A phenylalanine on a helix of the target, a YbjN domain-containing protein from Bacteroidales, sits in the middle of the site we are studying. Facing it is a helical minibinder of 65 residues.

Target sequence: MRQEEIVNEIIKKCGNAEIIPSMGWHFMYNGRNFFYITGKDDGMIRFCIPHLVKADGYDVTQLSEAINDTNRSVKFIKVVKLDCGSVSLNYDHKTSPDETAADIVSHIITALDFASAYLLNKLKRK

Starting binder: QSAKSLFKGIDKFLTKHLGPGALERVARSFGIKPSKKPSEEFVSKLLEHLKDILSDDAFDEIMNN

In silico complex, binder last:
């Protein structure tokens, strides 16, 4: 599966994609910053939503429970609190020879979008 | 088992976990034309996509309410 096929599917679904040298591709979807991370792994695709929230804006217990609930409720995605205090979502997909970019890219973006909305709603007070 | 019952279960689940108006936003994200009426085709497509994203326990919340 080639990088350009993945980018074409990003543009088809989201309407935009911009190359970020040394990193991959940035694109906007539903008001969030998504990244397609390139340059490393044979047969693996990484998408992420970086910096969705900052941990210091939330109660520690509330944030831990929201992260755990999200990780338990959606497949494939890791919601991670980084040492810097940034909360990000990652989707790592191992490709197989018989799948296409059209089969997977829309699902990855959709799953990340769903998980981000799930997490943000859990972080609302009340 | 009816489309009406499942539609209500999906709407309740999505509203609870994603907030008001979530069903329409999620359907658009899945590439499904949003529908205000619970057809079997609309509900089936929505469930198929939700099953692919949700854990078994979360999906069971929709199915076993």
């Amino acid at each position: 599966m080639r990088q350009e096929e993945i980018v074409n599917e990003i543009i088809k679904k989201c309407g935009n994609a911009e190359i970020i040298p040394s990193m991959g591709w940035h694109f906007m979807y539903n008001g969030r910053n998504f990244f397609y991370i390139t340059g490393k792994d044979d047969g693996m695709i990484r998408f992420c939503i970086p910096h969705l929230v900052k941990a210091d804006g939330y109660d520690v217990t509330q944030l831990s429970e929201a992260i755990n609930d999200t990780n338990r409720s959606v497949k494939f995605i890791k919601v991670v609190k980084l040492d810097c205090g940034s909360v990000s979502l990652n989707y790592d997909h191992k490709t197989s020879p018989d799948e296409t970019a059209a089969d997977i890219v829309s699902h990855i973006i959709t799953a990340l979008d769903f998980a981000s909305a799930y997490l943000l709603n859990k972080l609302k007070r009340k | 088992q009816s489309a009406k019952s499942l539609f209500k279960g999906i709407d309740k689940f999505l509203t609870k976990h994603l907030g008001p108006g979530a069903l329409e936003r999620v359907a658009r994200s899945f590439g499904i034309k949003p529908s205000k009426k619970p057809s079997e085709e609309f509900v089936s497509k929505l469930l198929e996509h939700l099953k692919d994203i949700l854990s078994d326990d979360a999906f069971d919340e929709i199915m076993n309410n």

That phenylalanine is target Phe114, and binder Leu14, Leu18, Val26, Leu50, Ile53 and Leu54 gather around it. Nearby, the binder's loop between helices 3 and 4 runs alongside target Arg72 to Lys75. Every structure and every effect on binding here is computed rather than measured.

Each round makes replacements in the template, meaning the best binder so far, and is judged against it.

## Round 1: Positions 30, 52 and 53

Q: Binder Phe30 rests on target Thr110, Asp52 grazes the target, and Ile53 packs against target Val74, Thr110, Ala111 and Phe114. How would you characterise the impact of Phe30Asn + Asp52Gln + Ile53Phe on the bound state?

A: The modelled bound state is greatly destabilised, so we keep the starting design. Asn30 hardly reaches target Thr110, Gln52 stays marginal, and Phe53 trades target Thr110 for His107. Lost nonpolar cover at 30 or crowding at 53 could be responsible.

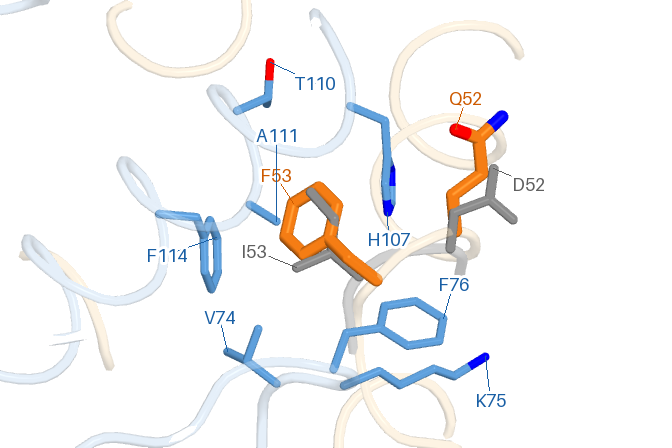
Ile53Phe + Asp52Gln near target Val74, His107 and Phe114, with old side chains gray, new ones orange and target residues blue. Throughout, dashed lines are the polar contacts of just the one model drawn; a bond that most other predictions lack is treated as absent in the text.

## Round 2: Position 60

Q: Binder Asp60, in helix 4, has no lasting contact with the target. A short answer, please: what is the expected effect of Asp60Asn?

A: It is expected to enhance binding, and Asn60 enters the template. It makes no steady contact either, and binder Ile53 loses its packing on target Thr110, so the contacts do not explain the gain.

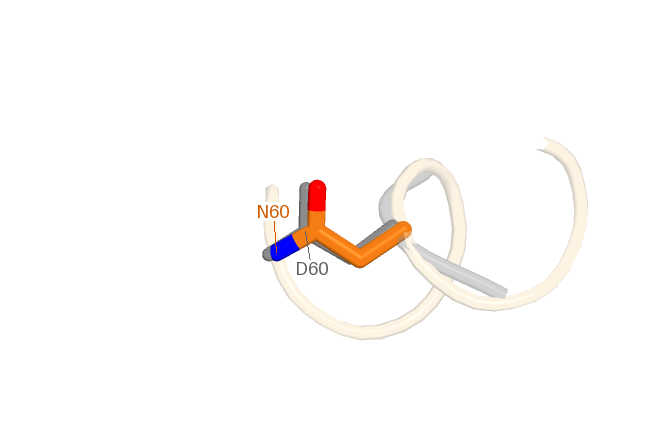
Asp60Asn, with no target residue near enough to draw.

## Round 3: Positions 14, 16 and 50

Q: Binder Leu14 and Leu50 meet target Phe114 from helices 1 and 3, while Lys16 makes a backbone hydrogen bond to target Asn121. Is Leu14Tyr + Lys16Tyr + Leu50Val predicted to strengthen or weaken binding?

A: It is predicted to weaken it severely, and the template stands. No reliable bound arrangement emerges. Perhaps a larger, more polar residue at 14 and a shorter one at 50 spoil the fit around the ring.

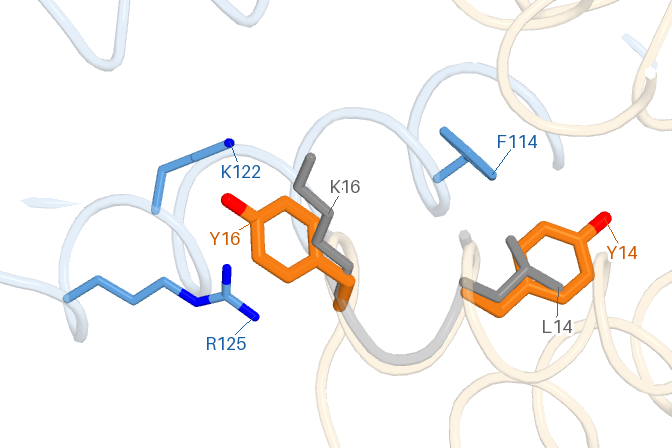
Lys16Tyr + Leu14Tyr with target Phe114, Lys122 and Arg125.

## Round 4: Positions 29 and 30

Q: In binder helix 2, Ser29 makes backbone hydrogen bonds with target Lys13 and Thr110, and Phe30 leans on that threonine. Gain, loss or no change from Ser29Lys + Phe30Leu?

A: A large predicted loss, so neither is kept. Lys29 forms a salt bridge with target Asp113, but the serine's bonds disappear, Leu30 only brushes target Thr110, and binder Lys16 loses its bond to target Asn121. The new charge pair apparently cannot repay those losses.

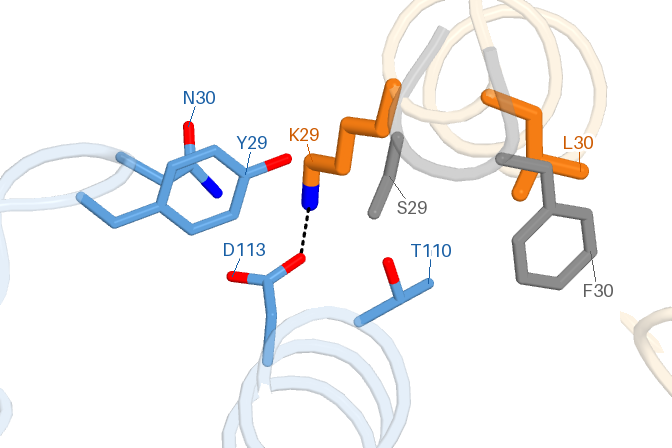
Ser29Lys + Phe30Leu with target Tyr29, Asn30, Thr110 and Asp113.

## Round 5: Position 53

Q: Binder Ile53, in helix 3, packs against target Ala111 and Phe114 and pairs its backbone with that of target Lys75. Does Ile53Ala tighten or loosen the modelled complex?

A: It loosens the modelled complex greatly, and isoleucine stays. Ala53 retains the backbone bond and touches target Phe114, but no longer reaches target Ala111. Among other shifts, binder Leu14 leaves the ring. Since this replacement comes alone, we can infer that nonpolar bulk at 53 matters.

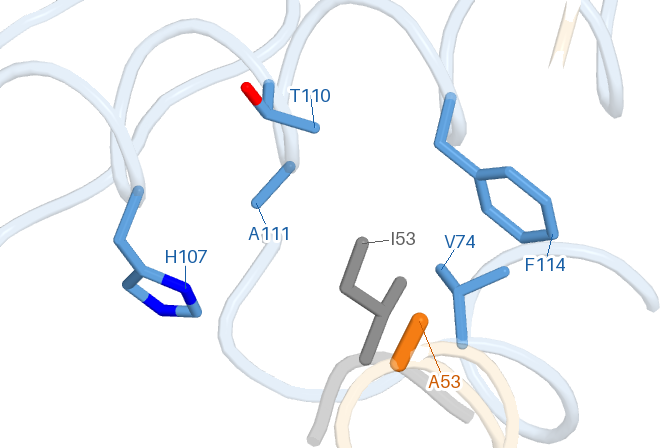
Ile53Ala among target Val74, His107, Thr110, Ala111 and Phe114.

## Round 6: Positions 26, 41 and 48

Q: Binder Val26, in helix 2, touches target Phe114, while Glu41 and Glu48 in helix 3 have no steady target partner. Does Val26Thr + Glu41Lys + Glu48Lys weaken or strengthen binding?

A: Neither; predicted binding is about steady, and the template is unchanged. Thr26 still meets the ring, probably because threonine shares valine's branched shape. Neither lysine engages the target.

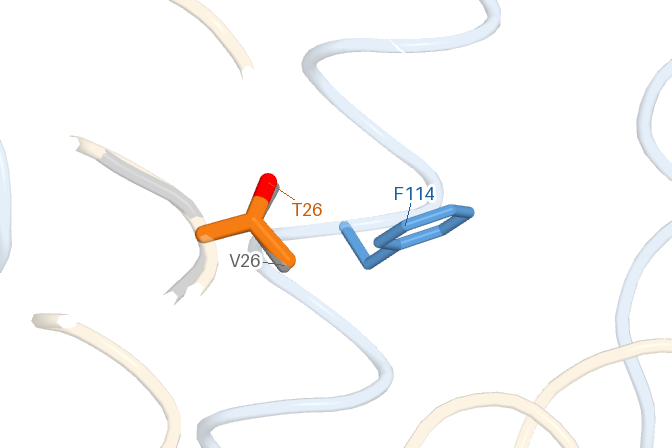
Val26Thr beside target Phe114.

## Round 7: Positions 16, 17 and 55

Q: Binder Lys16 and His17 make backbone bonds to target Asn121, and His17 also bonds to target Tyr118. In the binder's loop, Ser55 bonds to the backbone of target Arg72 and Ser73. How does Lys16Asn + His17Gln + Ser55Lys affect the bound state?

A: The computed bound state is strongly destabilised, and we discard the variant. Asn16 adds bonds to target Arg125, and Gln17 preserves the histidine's contacts. Lys55 stretches along target Arg72 to Lys75, bonding to the backbone of target Asn71 instead of Arg72. A small serine may suit that loop better, though nothing here isolates it.

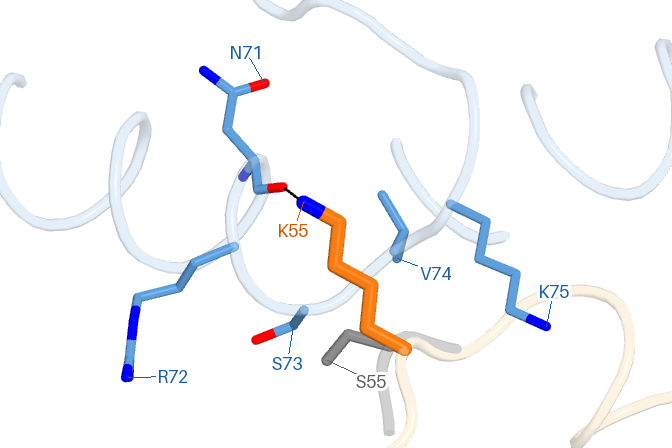
Ser55Lys along target Asn71 to Lys75.

## Round 8: Positions 52 and 54

Q: Binder Asp52 skims target Lys75, Phe76 and His107, and the loop's Leu54 lies against target Phe114. Briefly, what should we expect from Asp52His + Leu54Lys?

A: Binding is expected to diminish sharply, so the template holds. The variant has no dependable placement on the target. A plausible cause is the cost of burying lysine's charge among nonpolar side chains.

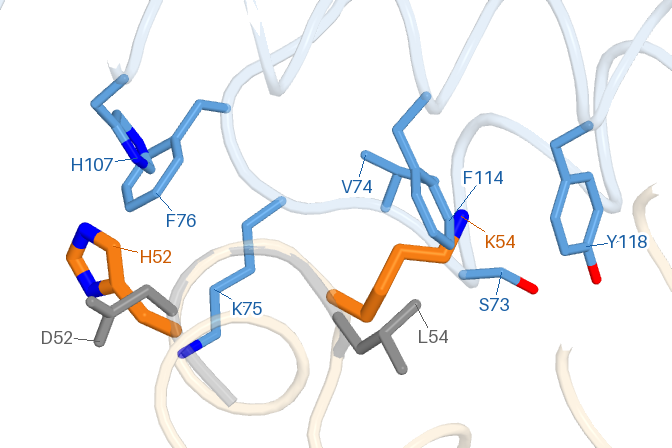
Asp52His + Leu54Lys laid onto the earlier design's pose, near target Lys75, His107 and Phe114.

## Round 9: Position 54

Q: Now consider binder Leu54 alone, in its place against target Phe114. Is Leu54Tyr predicted to strengthen or weaken binding?

A: It is predicted to weaken it greatly, and leucine remains. Again the complex cannot be placed with confidence. Aromatic rings often pair well, but this space seems to suit a compact, wholly nonpolar side chain.

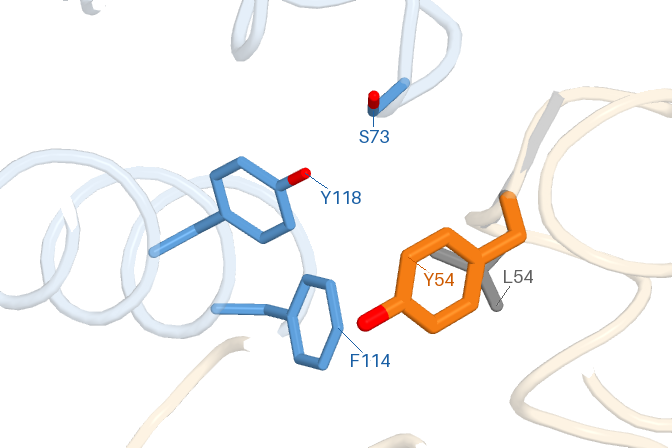
Leu54Tyr with target Ser73, Phe114 and Tyr118.

## Round 10: Positions 16, 54 and 58

Q: Binder Lys16 bonds to target Asn121, Leu54 covers target Phe114, and Ala58 in helix 4 sits on target Ser73. Gain, loss or no change from Lys16Arg + Leu54Pro + Ala58Gly?

A: A heavy predicted loss, with nothing carried forward. Arg16 keeps the backbone bond, but Pro54 makes only glancing contact and Gly58 none that lasts. Binder Val26 and Leu50 also leave the ring, and His17 loses its bond to target Tyr118. Proline and glycine may reshape the backbone, outweighing a new salt bridge from binder Asp56 to target Lys75.

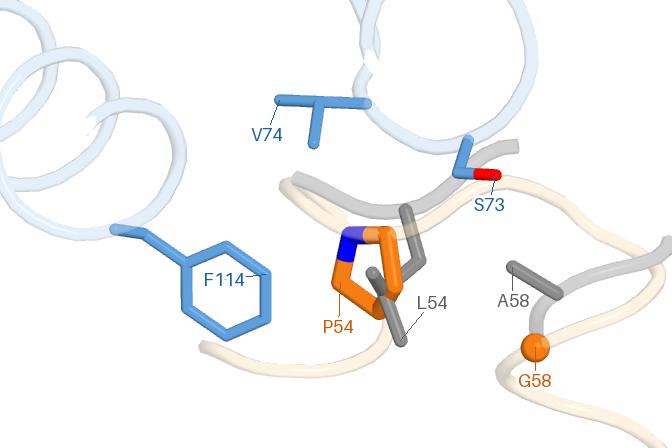
Leu54Pro + Ala58Gly near target Ser73, Val74 and Phe114.

## Round 11: Positions 14 and 50

Q: Binder Leu14 and Leu50 both press on target Phe114. Does Leu14Tyr + Leu50Phe tighten or loosen the complex?

A: It loosens the modelled complex drastically, leaving no trustworthy pose, and both leucines stay. Extra rings may overfill the cluster. Leu14Tyr also appears in round 3, which makes it a suspect, but position 50 changes both times.

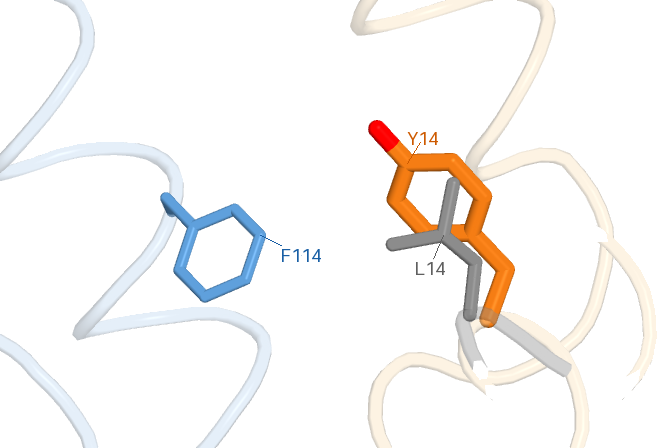
Leu14Tyr beside target Phe114.

## Round 12: Positions 50, 55 and 58

Q: Binder Leu50 touches target Phe114, Ser55 bonds to the backbone of target Arg72 and Ser73, and Ala58 rests on that same serine. Does Leu50Ile + Ser55Ala + Ala58Ser weaken or strengthen binding?

A: It weakens predicted binding by a wide margin, so we keep the template. Ile50 loses the ring, and Ala55, lacking a hydroxyl, loses the bond to target Arg72. Either loss might outweigh the hydrogen bond that Ser58 gains with target Ser73.

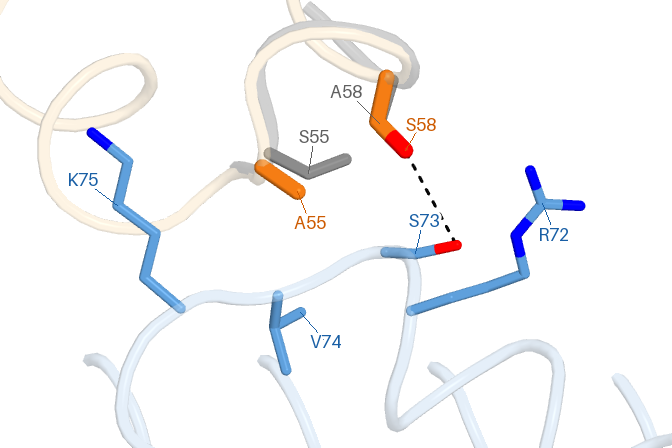
Ser55Ala + Ala58Ser along target Arg72 to Lys75.

## Round 13: Positions 46 and 57

Q: Neither binder Leu46 in helix 3 nor Asp57 in helix 4 holds a steady target contact. How would you characterise the impact of Leu46Met + Asp57Tyr?

A: The modelled bound state is stabilised, and both join the template. Met46 stays out of contact, while Tyr57 lies against target Arg72 and hydrogen-bonds to it. Engaging that arginine is the likelier explanation, although methionine could help within the binder.

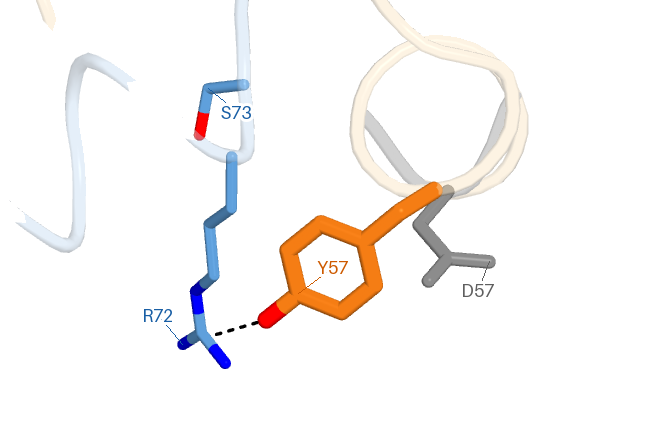
Asp57Tyr with target Arg72 and Ser73.

## Round 14: Positions 18, 26 and 57

Q: Binder Leu18 nestles among target Phe114, Ala117 and Tyr118, Val26 touches target Phe114, and Tyr57 holds target Arg72. What is the expected effect of Leu18Pro + Val26Leu + Tyr57Trp?

A: It is expected to diminish binding, and none is retained. Pro18 and Leu26 keep the same partners, but Trp57 packs without the hydrogen bond, and binder Leu50 slips off the ring. These losses, or proline straining helix 1, may outweigh new bonds from binder Ser29.

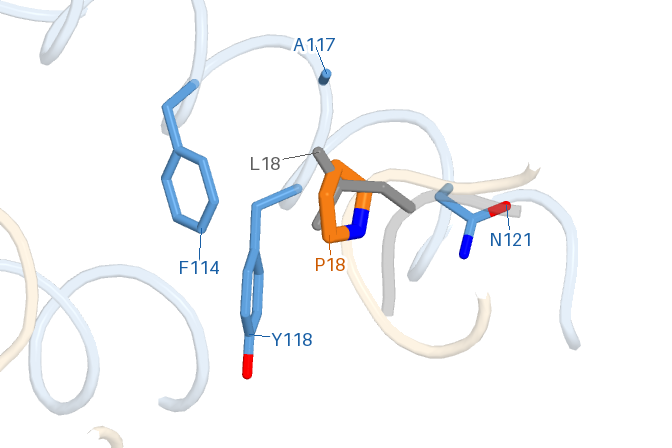
Leu18Pro with target Phe114, Ala117, Tyr118 and Asn121.

## Round 15: Position 48

Q: Binder Glu48 has no regular partner on the target. Is Glu48Lys predicted to strengthen or weaken binding?

A: Neither; predicted binding stays about the same, and glutamate remains. Lys48 finds no partner either. As in round 6, charge here seems to matter little.

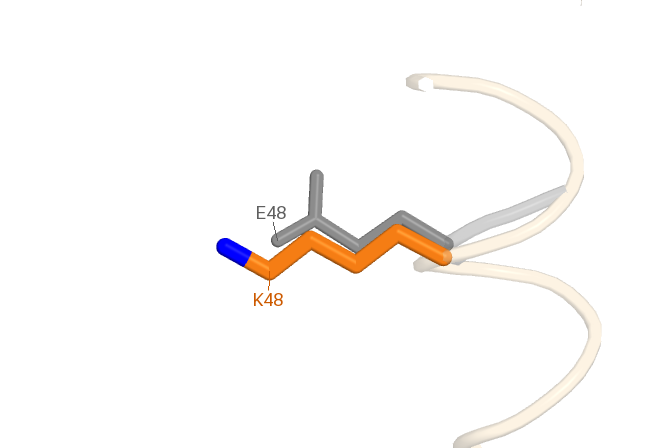
Glu48Lys, with no target residue close enough to show.

## Round 16: Positions 22, 57 and 58

Q: Binder Ala22 in helix 2 lacks steady target contact, Tyr57 engages target Arg72, and Ala58 touches target Ser73. Gain, loss or no change from Ala22Ser + Tyr57Asp + Ala58Arg?

A: A predicted gain, and this becomes the template. Arg58 forms a salt bridge with target Asp69 and hydrogen bonds with target Ser73 and Tyr118. It also approaches the like charge of target Arg72, but the restored Asp57 now pairs with that arginine, possibly easing the repulsion. Ser22 remains out of contact. Positions 57 and 58 may therefore cooperate, though neither is tested alone.

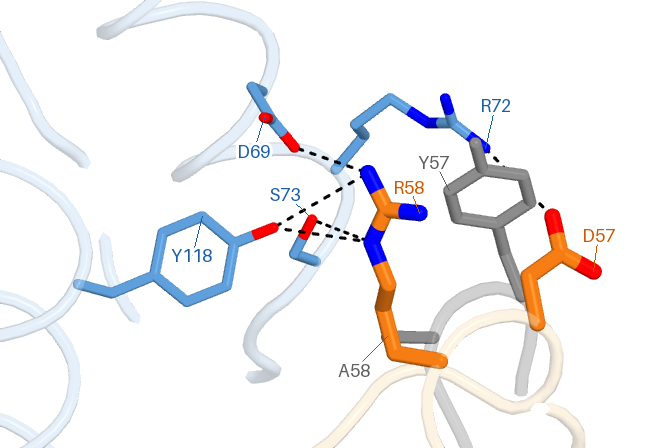
Ala58Arg + Tyr57Asp with target Asp69, Arg72, Ser73 and Tyr118.

## Round 17: Positions 18 and 25

Q: Binder Leu18 contacts target Phe114, Ala117 and Tyr118, while Arg25 in helix 2 just reaches target Asp113 and Ala117. Does Leu18Arg + Arg25Thr tighten or loosen the complex?

A: It loosens the computed complex, and the template stands. Arg18 loses the packing against target Tyr118, Thr25 has no steady contact, and binder Ile53 leaves target Val74. A charged group probably suits this nonpolar patch poorly, though removing Arg25 may contribute.

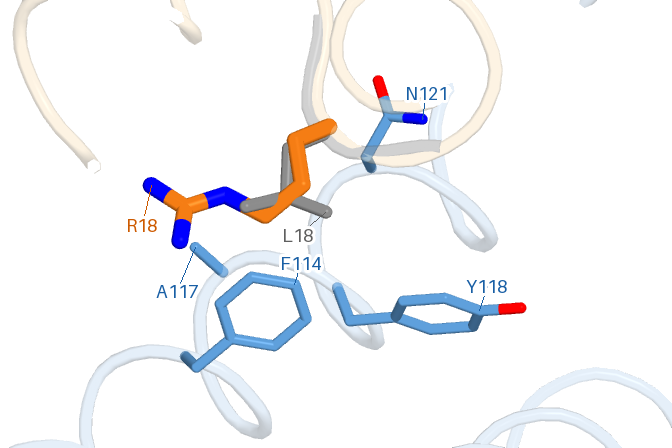
Leu18Arg with target Phe114, Ala117, Tyr118 and Asn121.

## What this target wants

The best design overall comes from round 16, with predicted binding far better than the start's. It carries Ala22Ser + Leu46Met + Ala58Arg + Asp60Asn, with position 57 back at aspartate.

Final binder: QSAKSLFKGIDKFLTKHLGPGSLERVARSFGIKPSKKPSEEFVSKMLEHLKDILSDDRFNEIMNN

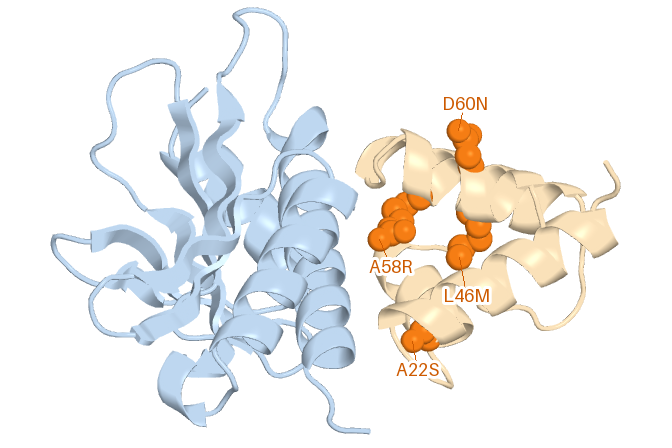
The whole final complex, target pale blue and binder pale orange, with side chains that differ from the start as orange spheres.

The predictions favor an aliphatic cup around target Phe114, with binder leucines at 14, 18, 50 and 54, isoleucine at 53, and valine or the similarly shaped threonine at 26. The evidence is clearest at 53 and 54, where single replacements are tested.

Around that cup, they favor keeping binder Ser29 and Phe30 against target Thr110, His17 against target Tyr118, and Ser55 bonded to the target backbone at Arg72 and Ser73. At the polar edge they favor complementary charges, with binder Asp57 facing target Arg72 and binder Arg58 reaching target Asp69. They also prefer binder Asn60, for no reason visible in the contacts, and are indifferent to charge reversal at 48.

They argue against alanine at 53 and tyrosine at 54. Less certainly, because those replacements come in groups, they also discourage putting other aromatic rings, charges or proline into the cup.